Editing a minibinder against a clostridial DUF1273 protein

The target, a DUF1273 domain-containing protein from Clostridia, or possibly one domain of it: MVIAFLGHSDFIGWAEYESTMMHLLKAIIGEEAVDFYLGGYGNFDSFAYECCRKYKLNNKRCNLVFVTPYVTEEYQRTRLQYEKERYDCILYPEIEDKPLRFAITYRNRAMIDSADVVIAYIRKTYGGAYKTYRYAIGKNKTVINLADEEALQRFCI

The starting binder, 66 residues long: MTEEEYVRKFQKIEREHYEKEQELLKGKKPDEEQKKKFTKAFDKFLKRLRELSEKYLKEKAEEKKQ

Modelled complex:
């Protein structure tokens, strides 16, 4: 099972949503093996990372997967060497033929394309996170938006 | 604390973390000592955000009880 995460870079609801995220992960994953696709930009990704790390403490059949935002030699030699220390493995999306200024957009789409479930926090109808959210909906992905109380009720949260 | 104060403190933590990362990355080869410093800075950043968010949530819950 692949779970991807998608939220606003200015996410500030860390304590408010931690318990909800942990219950949701248990409800979605059950007894399955899971890969957490991470490395998005901003505070929701940092929040998701910490929740996934907490989940991994009690669940052997999971991996923290860094989906690198850039595949350039410079990035791989420098920033990536530091980032990968916090993950179980690295995924190199097929984005080398895309303009570098759009690398993050195409990396995010690669994460969505591979995901079985997308856990989101979307409250704004503008910005990069919202555009990626619309991409996921257009691909008919299972998207669970933490900002949508009705969607959460299905998981007894 | 007000929501405006919370946002300002959150943004300050983000700026300080960004500055710390830039300092650690400045022209240095990624050896094991530098990787540990980078990871430690990240763990401190997450801890600071969690603690701030917990304080804000607790204060909001206490206001709601009044």
């Amino acid at each position: 099972m692949v779970i991807a995460f998608l939220g606003h870079s200015d996410f500030i609801g860390w304590a408010e949503y931690e318990s909800t995220m942990m219950h949701l992960l248990k409800a979605i994953i059950g007894e399955e093996a899971v890969d957490f696709y991470l490395g998005g930009y901003g505070n929701f990704d940092s929040f998701a990372y910490e929740c996934c790390r907490k989940y991994k403490l009690n669940n052997k059949r999971c991996n923290l997967v860094f989906v690198t935002p850039y595949v350039t030699e410079e990035y791989q030699r420098t920033r990536l060497q530091y980032e990968k220390e916090r993950y179980d493995c690295i995924l190199y999306p097929e984005i080398e033929d895309k303009p570098l200024r759009f690398a993050i957009t195409y990396r995010n789409r690669a994460m969505i394309d591979s995901a079985d479930v997308v856990i989101a926090y979307i409250r704004k109808t503008y910005g990069g996170a919202y555009k990626t959210y619309r991409y996921a909906i257009g691909k008919n992905k299972t998207v669970i938006n933490l900002a949508d109380e009705e969607a959460l009720q299905r998981f007894c949260i | 604390m007000t929501e405006e104060e919370y946002v300002r403190k959150f943004q300050k933590i983000e700026r300080e973390h960004y500055e710390k990362e830039q300092e650690l990355l400045k022209g240095k080869k990624p050896d094991e000592e530098q990787k540990k410093k980078f990871t430690k800075a990240f763990d401190k950043f997450l801890k600071r955000l969690r603690e701030l968010s917990e304080k804000y949530l607790k204060e909001k819950a206490e206001e709601k009880k009044q």

The binder lays two helices, joined by a loop, across a mostly helical site. At one end, the target offers Ile12, Trp14 and Ala15 beside the acidic Glu18 and Glu50. Its Asn43 and Ser46 lie toward the middle, and at the other end its Tyr82 sits among the charged Arg79, Glu83, Glu85 and Arg86.

Every structure here, and every verdict on whether binding rises, falls or holds, comes from computation rather than measurement. Edits are always to the binder, and each design is built on and compared with the baseline, the best design so far.

1. Phe42 rests on target Tyr49 and Arg86, and Leu46 on target Trp14, Ser46, Tyr49 and Glu50. Is the binder improved by Phe42Ala + Leu46Gly? Prediction: it appears not; binding worsens sharply. No reliable complex emerges. Removing two neighbouring side chains probably hollows out the interface, and glycine may also loosen the second helix.

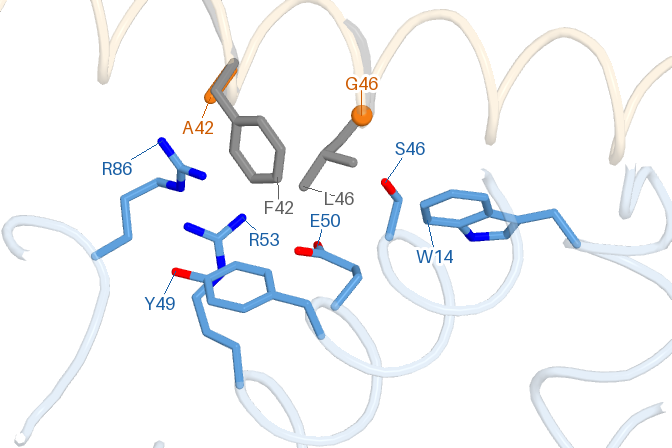
Leu46Gly and Phe42Ala laid onto the baseline pose near target Trp14, Tyr49 and Arg86, with old side chains gray, new ones orange and target residues blue. Throughout, dashed lines are the polar contacts of just the one model drawn; a bond that most other predictions lack is treated as absent in the text.

2. Leu24, in the first helix, only grazes target Tyr82. How would you characterise binding after Leu24Ser? Prediction: essentially unchanged. Ser24 lies against that tyrosine and hydrogen-bonds to it through the backbone, while binder Gln34 and Lys35 lose contact with it. Gains and losses may simply cancel.

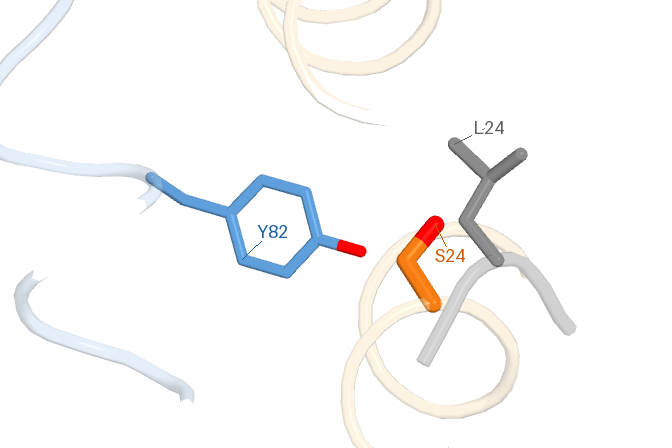
Leu24Ser beside target Tyr82.

3. Glu14, also in the first helix, hydrogen-bonds to target Asn43. Is binding better after Glu14Arg, or not? Prediction: not; it is worse. Arg14 keeps that partner and adds hydrogen bonds to target Ser46 and the backbone of target Tyr41. But binder Phe38, Ser53 and Glu54 each lose a contact, so the long side chain may win its local bonds by disturbing the wider fit.

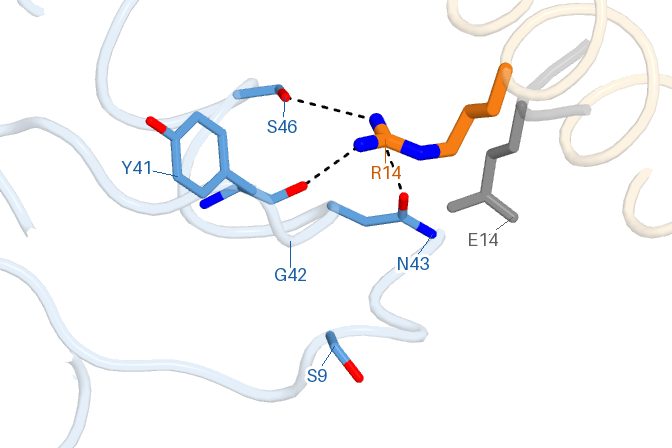
Glu14Arg with target Tyr41, Asn43 and Ser46.

4. Tyr6 leans on target Ile12 and hydrogen-bonds to its backbone, while Val7 just brushes it. Arg50 lies on target Trp14 and forms salt bridges with target Glu18 and Glu50. Does Tyr6Trp + Val7Tyr + Arg50Trp bind more tightly or more loosely than the baseline? Prediction: far more loosely. The binder finds no convincing position. Losing the tyrosine hydroxyl, losing the positive charge and adding bulk are all plausible causes.

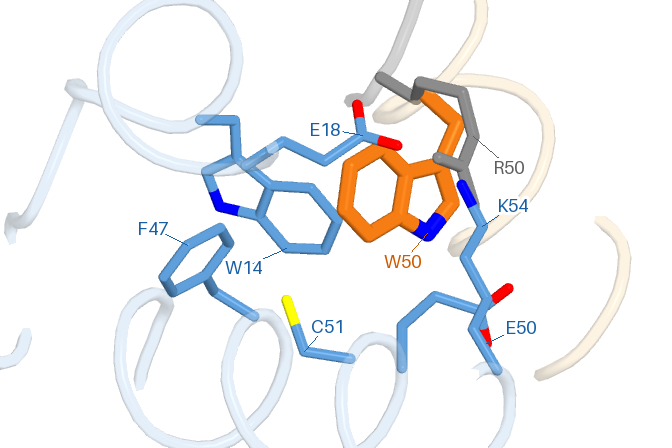
Arg50Trp near target Trp14, Glu18 and Glu50.

5. Phe38 sits against target Arg79 and Tyr82, while Leu46 and Arg50, further along the second helix, share target Trp14 and Glu50. Can Phe38Tyr + Leu46Tyr + Arg50Tyr out-bind the baseline? Prediction: no, it falls short. Tyr38 hydrogen-bonds to target Glu83, and Tyr46 to target Arg86. Tyr50, however, merely rests on target Glu18, and binder Asp43 loses its salt bridge with target Arg53. The new hydrogen bonds may not repay the lost charge pairs.

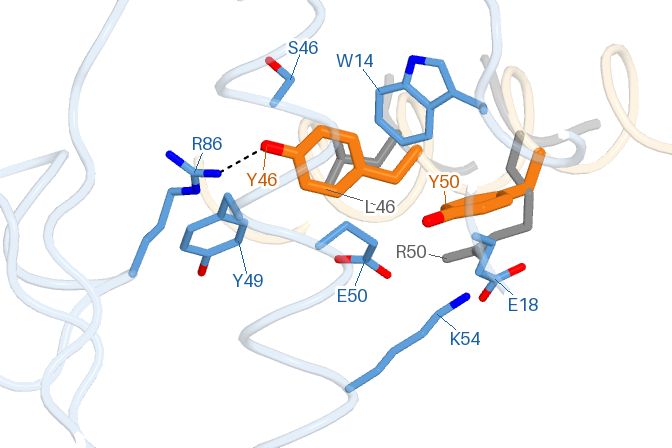
Leu46Tyr and Arg50Tyr among target Trp14, Glu18, Glu50 and Arg86.

6. Tyr6 holds target Ile12, Glu21 pairs with target Arg79, and Leu46 covers the patch beside target Trp14. Does Tyr6Ile + Glu21Gly + Leu46Ile improve the binder? Prediction: it appears not; binding is much worse. Ile6 keeps the packing without the hydrogen bond, Gly21 makes no lasting contact, and Ile46 touches only target Trp14 and Glu50. The two lost polar links may explain the drop, though no edit is tested alone.

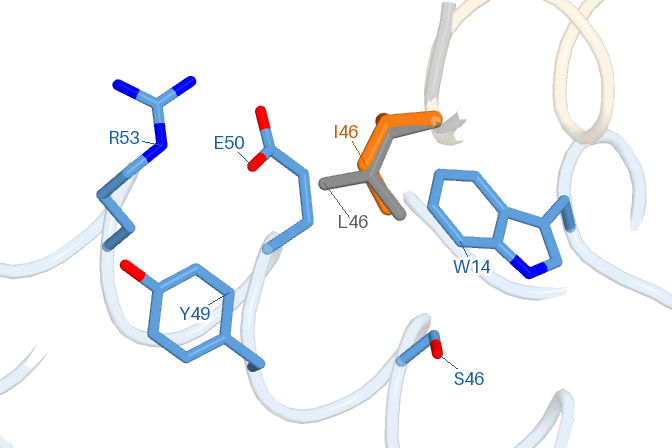
Leu46Ile facing target Trp14, Ser46, Tyr49 and Glu50.

7. Tyr6 meets target Ile12 at one end of the site, and Phe38 meets target Arg79 and Tyr82 at the other. What becomes of binding with Tyr6Phe + Phe38Ile? Prediction: it is severely impaired. No dependable binding arrangement is found. Phe6 lacks the hydroxyl for a hydrogen bond and Ile38 lacks a flat ring, so both ends may weaken together.

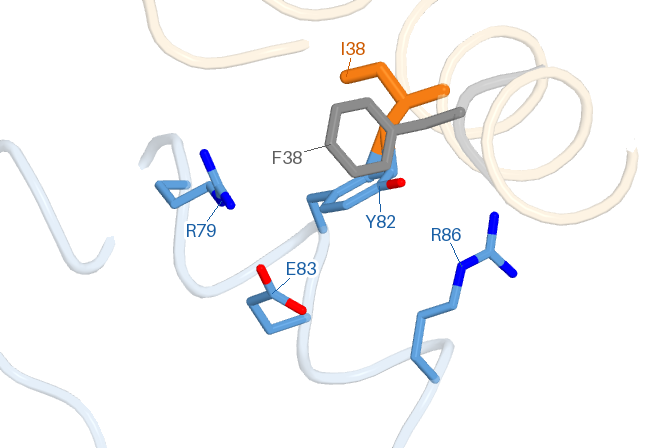
Phe38Ile near target Arg79, Tyr82, Glu83 and Arg86.

8. Arg50 lies over target Trp14 and reaches target Glu18 and Glu50. Is binding better after Arg50Ile alone? Prediction: no, it is far worse. This single edit leaves the complex without a trustworthy structure. The acidic patch likely needs a long, positively charged partner, which fits the poor showing of the designs carrying tryptophan or tyrosine here.

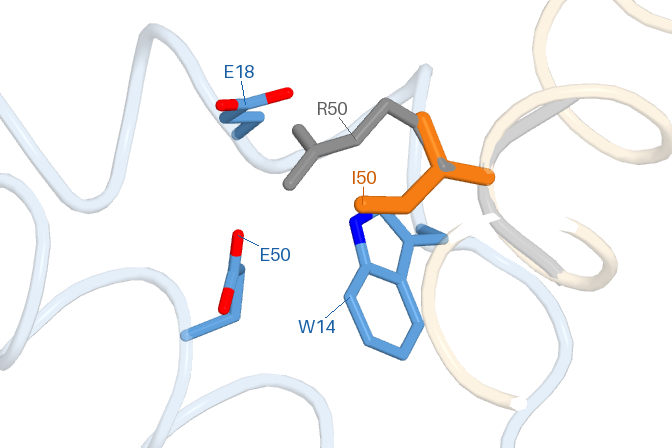
Arg50Ile laid onto the baseline pose, with target Trp14, Glu18 and Glu50.

9. Leu25 contacts target Arg79 and Tyr82. Lys35 touches target Gln81 and Tyr82 and pairs with target Glu85, while Leu46 adjoins target Trp14. Is binding tighter or looser with Leu25Asp + Lys35His + Leu46Tyr? Prediction: much looser. The binder does not settle convincingly on the target. Tyr46 allows a modelled complex in design 5, so suspicion falls partly on the other edits, which put a charge in a greasy contact and shorten a salt-bridging side chain.

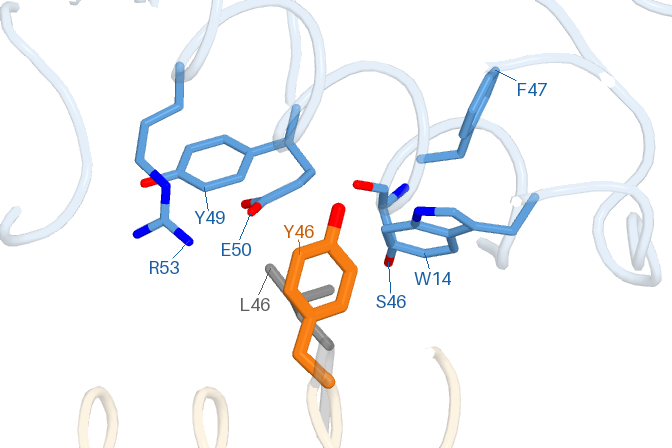
Leu46Tyr laid onto the baseline pose, facing target Trp14, Ser46, Tyr49 and Glu50.

10. Glu14 hydrogen-bonds to target Asn43, and Glu21 pairs with target Arg79 while lying near the like-charged target Glu83. Can Glu14Thr + Glu21Tyr beat the baseline? Prediction: no, it falls far short. There is no credible complex to inspect. Removing both carboxylates may deprive the first helix of its central polar anchors.

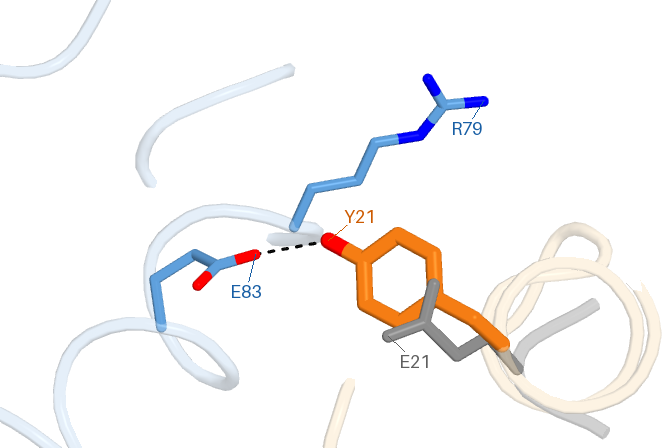
Glu21Tyr near target Arg79 and Glu83.

11. Leu46 touches target Trp14, Ser46, Tyr49 and Glu50. Is the binder improved by Leu46Ala? Prediction: it appears so. Ala46 retains only target Trp14 and Glu50, but binder Phe42 now reaches target Ser46 and Glu50, and binder Leu24 gains a backbone hydrogen bond to target Tyr82. Binder Ser53 loses target Trp14. A small side chain may let the helix reseat itself, and alanine favors a helix, unlike the glycine of design 1. This becomes the baseline.

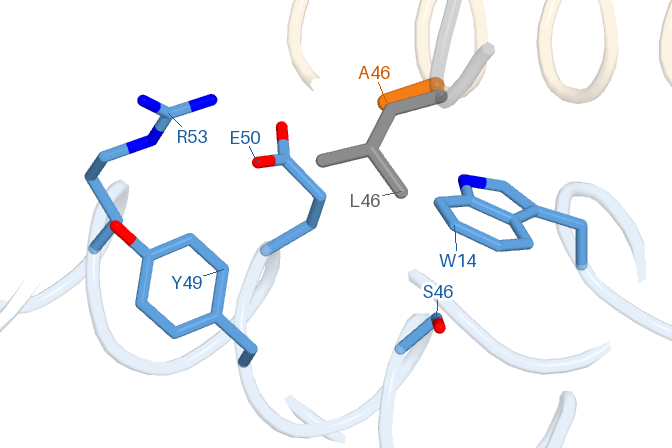
Leu46Ala facing target Trp14, Ser46, Tyr49 and Glu50.

12. Ala46 touches target Trp14 and Glu50, while Ser53 nestles against target Ala15 and hydrogen-bonds to its backbone. How would you describe binding with Ala46Leu + Ser53Val? Prediction: greatly impaired. The complex can no longer be placed with confidence. This sequence differs from the starting binder only by Val53, which implicates that residue: it probably crowds the target backbone, and it has no hydroxyl to offer.

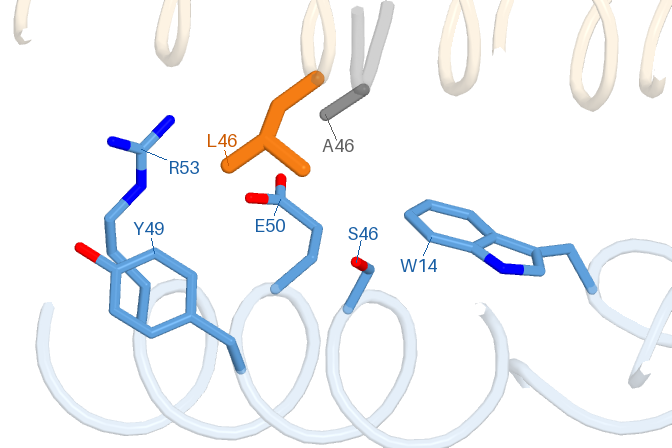
Ala46Leu with target Trp14, Ser46, Tyr49 and Glu50.

13. Gln34 lies against target Tyr82, and Phe45 hardly reaches target Ser46. Is binding better after Gln34Ser + Phe45Lys, or not? Prediction: better, yes. Ser34 keeps the packing and adds a hydrogen bond to the tyrosine, while Lys45 remains marginal. Binder Phe10 gains target Trp14 and binder Phe38 gains target Arg86, although binder Lys35 loses its salt bridge. A slightly different seating may account for the gain. Both edits join the baseline.

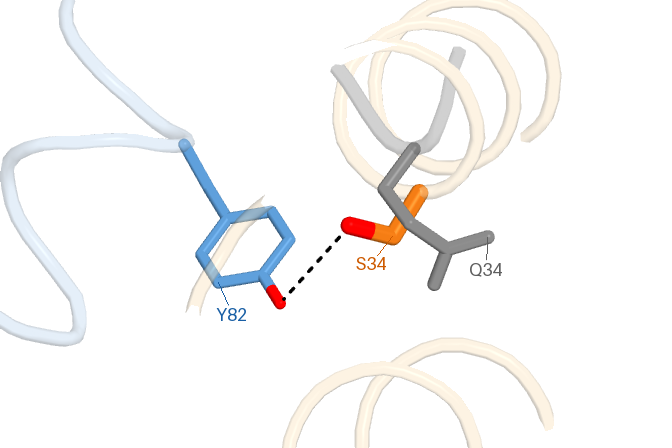
Gln34Ser beside target Tyr82.

14. Ser34 both touches and hydrogen-bonds to target Tyr82. Does Ser34Lys bind more tightly or more loosely? Prediction: neither; it binds about as well. Lys34 keeps the packing and drops the hydrogen bond. That bond therefore seems dispensable, and is unlikely to explain the preceding gain by itself. The baseline keeps serine.

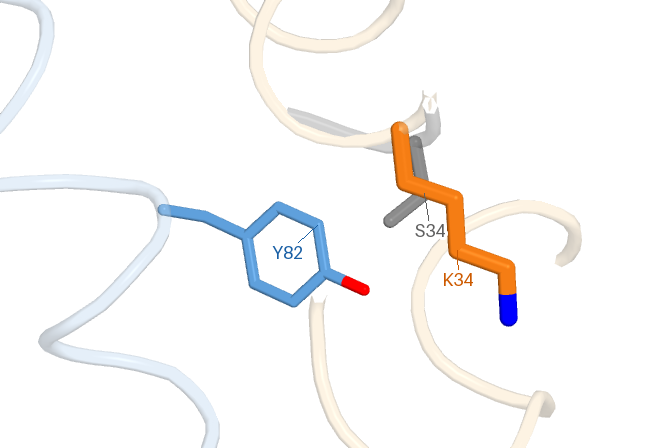
Ser34Lys beside target Tyr82.

15. Glu14 touches and hydrogen-bonds to target Asn43, while Leu25 rests on target Arg79 and Tyr82. Can Glu14Asp + Leu25Phe outdo the baseline? Prediction: no, it trails far behind. Asp14 scarcely reaches its partner, Phe25 keeps the same neighbours as leucine, and distant binder Leu57 loses target Glu16. The larger ring may shift the binder just as the shorter acid needs a close approach.

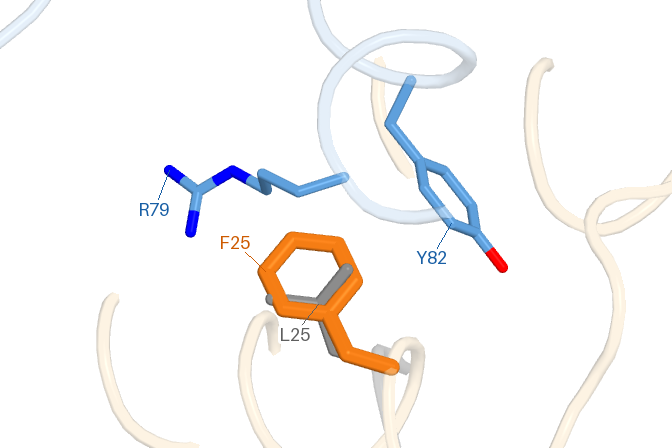
Leu25Phe against target Arg79 and Tyr82.

16. Glu21 pairs with target Arg79, Pro30 in the loop contacts target Gln81 and Tyr82, and Leu49 rests on target Trp14. Does Glu21Lys + Pro30Ser + Leu49Arg improve the binder? Prediction: it appears not; binding worsens greatly. No reliable docked structure results. Lysine could repel the arginine, serine could slacken the loop, and a charge replaces a hydrophobic contact; their shares cannot be separated.

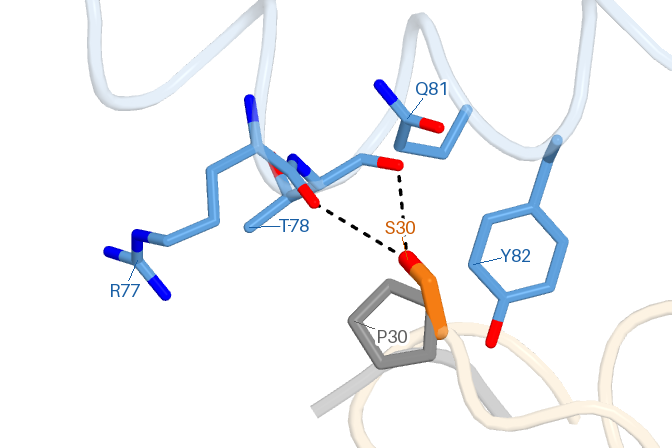
Pro30Ser near target Thr78, Gln81 and Tyr82.

17. Glu14 holds target Asn43, Phe38 spans target Arg79, Tyr82, Glu83 and Arg86, and Phe42 lies on that same Arg86. How does binding fare with Glu14Asp + Phe38Tyr + Phe42His? Prediction: it improves. Tyr38 hydrogen-bonds to target Arg79 and Glu83, His42 stays on target Arg86, and both Asp14 and binder Lys45 hydrogen-bond to target Asn43. Polar rings plausibly suit this charged surface. Yet Tyr38 and Asp14 also appear in the weaker designs 5 and 15, so the credit goes to the combination, which becomes the baseline.

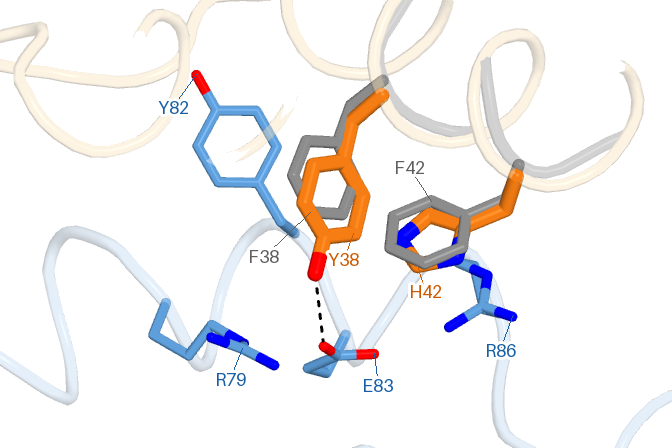
Phe38Tyr and Phe42His with target Arg79, Tyr82, Glu83 and Arg86.

The best design overall is design 17, carrying Glu14Asp + Gln34Ser + Phe38Tyr + Phe42His + Phe45Lys + Leu46Ala. It is predicted to bind far better than the start, with a confidently modelled interface.

Its sequence: MTEEEYVRKFQKIDREHYEKEQELLKGKKPDEESKKKYTKAHDKKAKRLRELSEKYLKEKAEEKKQ

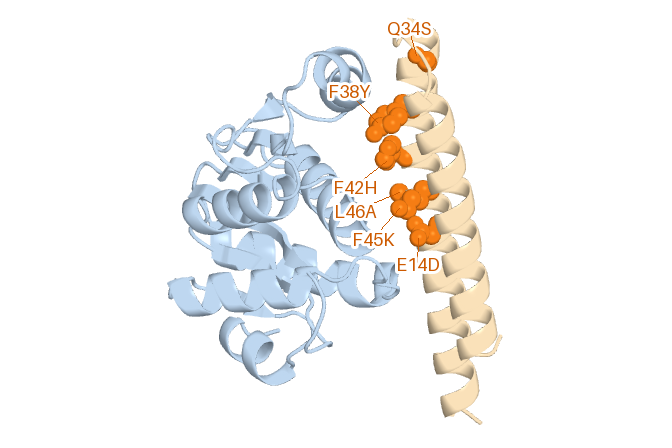
The whole final complex, with the target pale blue, the binder pale orange and the side chains that differ from the start as orange spheres.

What, then, does this target want? Around its Trp14, Glu18 and Glu50, the predictions favor a binder with arginine at 50 for the salt bridge, a small alanine at 46, and serine at 53 against the backbone of target Ala15. These have the most direct support. Binder Phe10 and Leu49 cover the tryptophan, and binder Tyr6 supplies both a ring and a hydroxyl to target Ile12.

In the middle, the predictions favor a carboxylate at binder position 14 for target Asn43, joined in the final model by binder Lys45. Around target Tyr82, they favor Leu25 and Pro30 for packing, Glu21 to pair with target Arg79, and the polar rings Tyr38 and His42 against the charged residues nearby, though all this evidence comes from combined edits. Binder positions 24 and 34 appear more forgiving.

The predictions argue against a neutral residue at 50, valine at 53 and arginine at 14. Less firmly, they discourage removing the hydroxyl at 6 or the acid at 21, and putting aspartate or phenylalanine at 25. Throughout, they favor the overall fit of the two helices over extra contacts from any one side chain.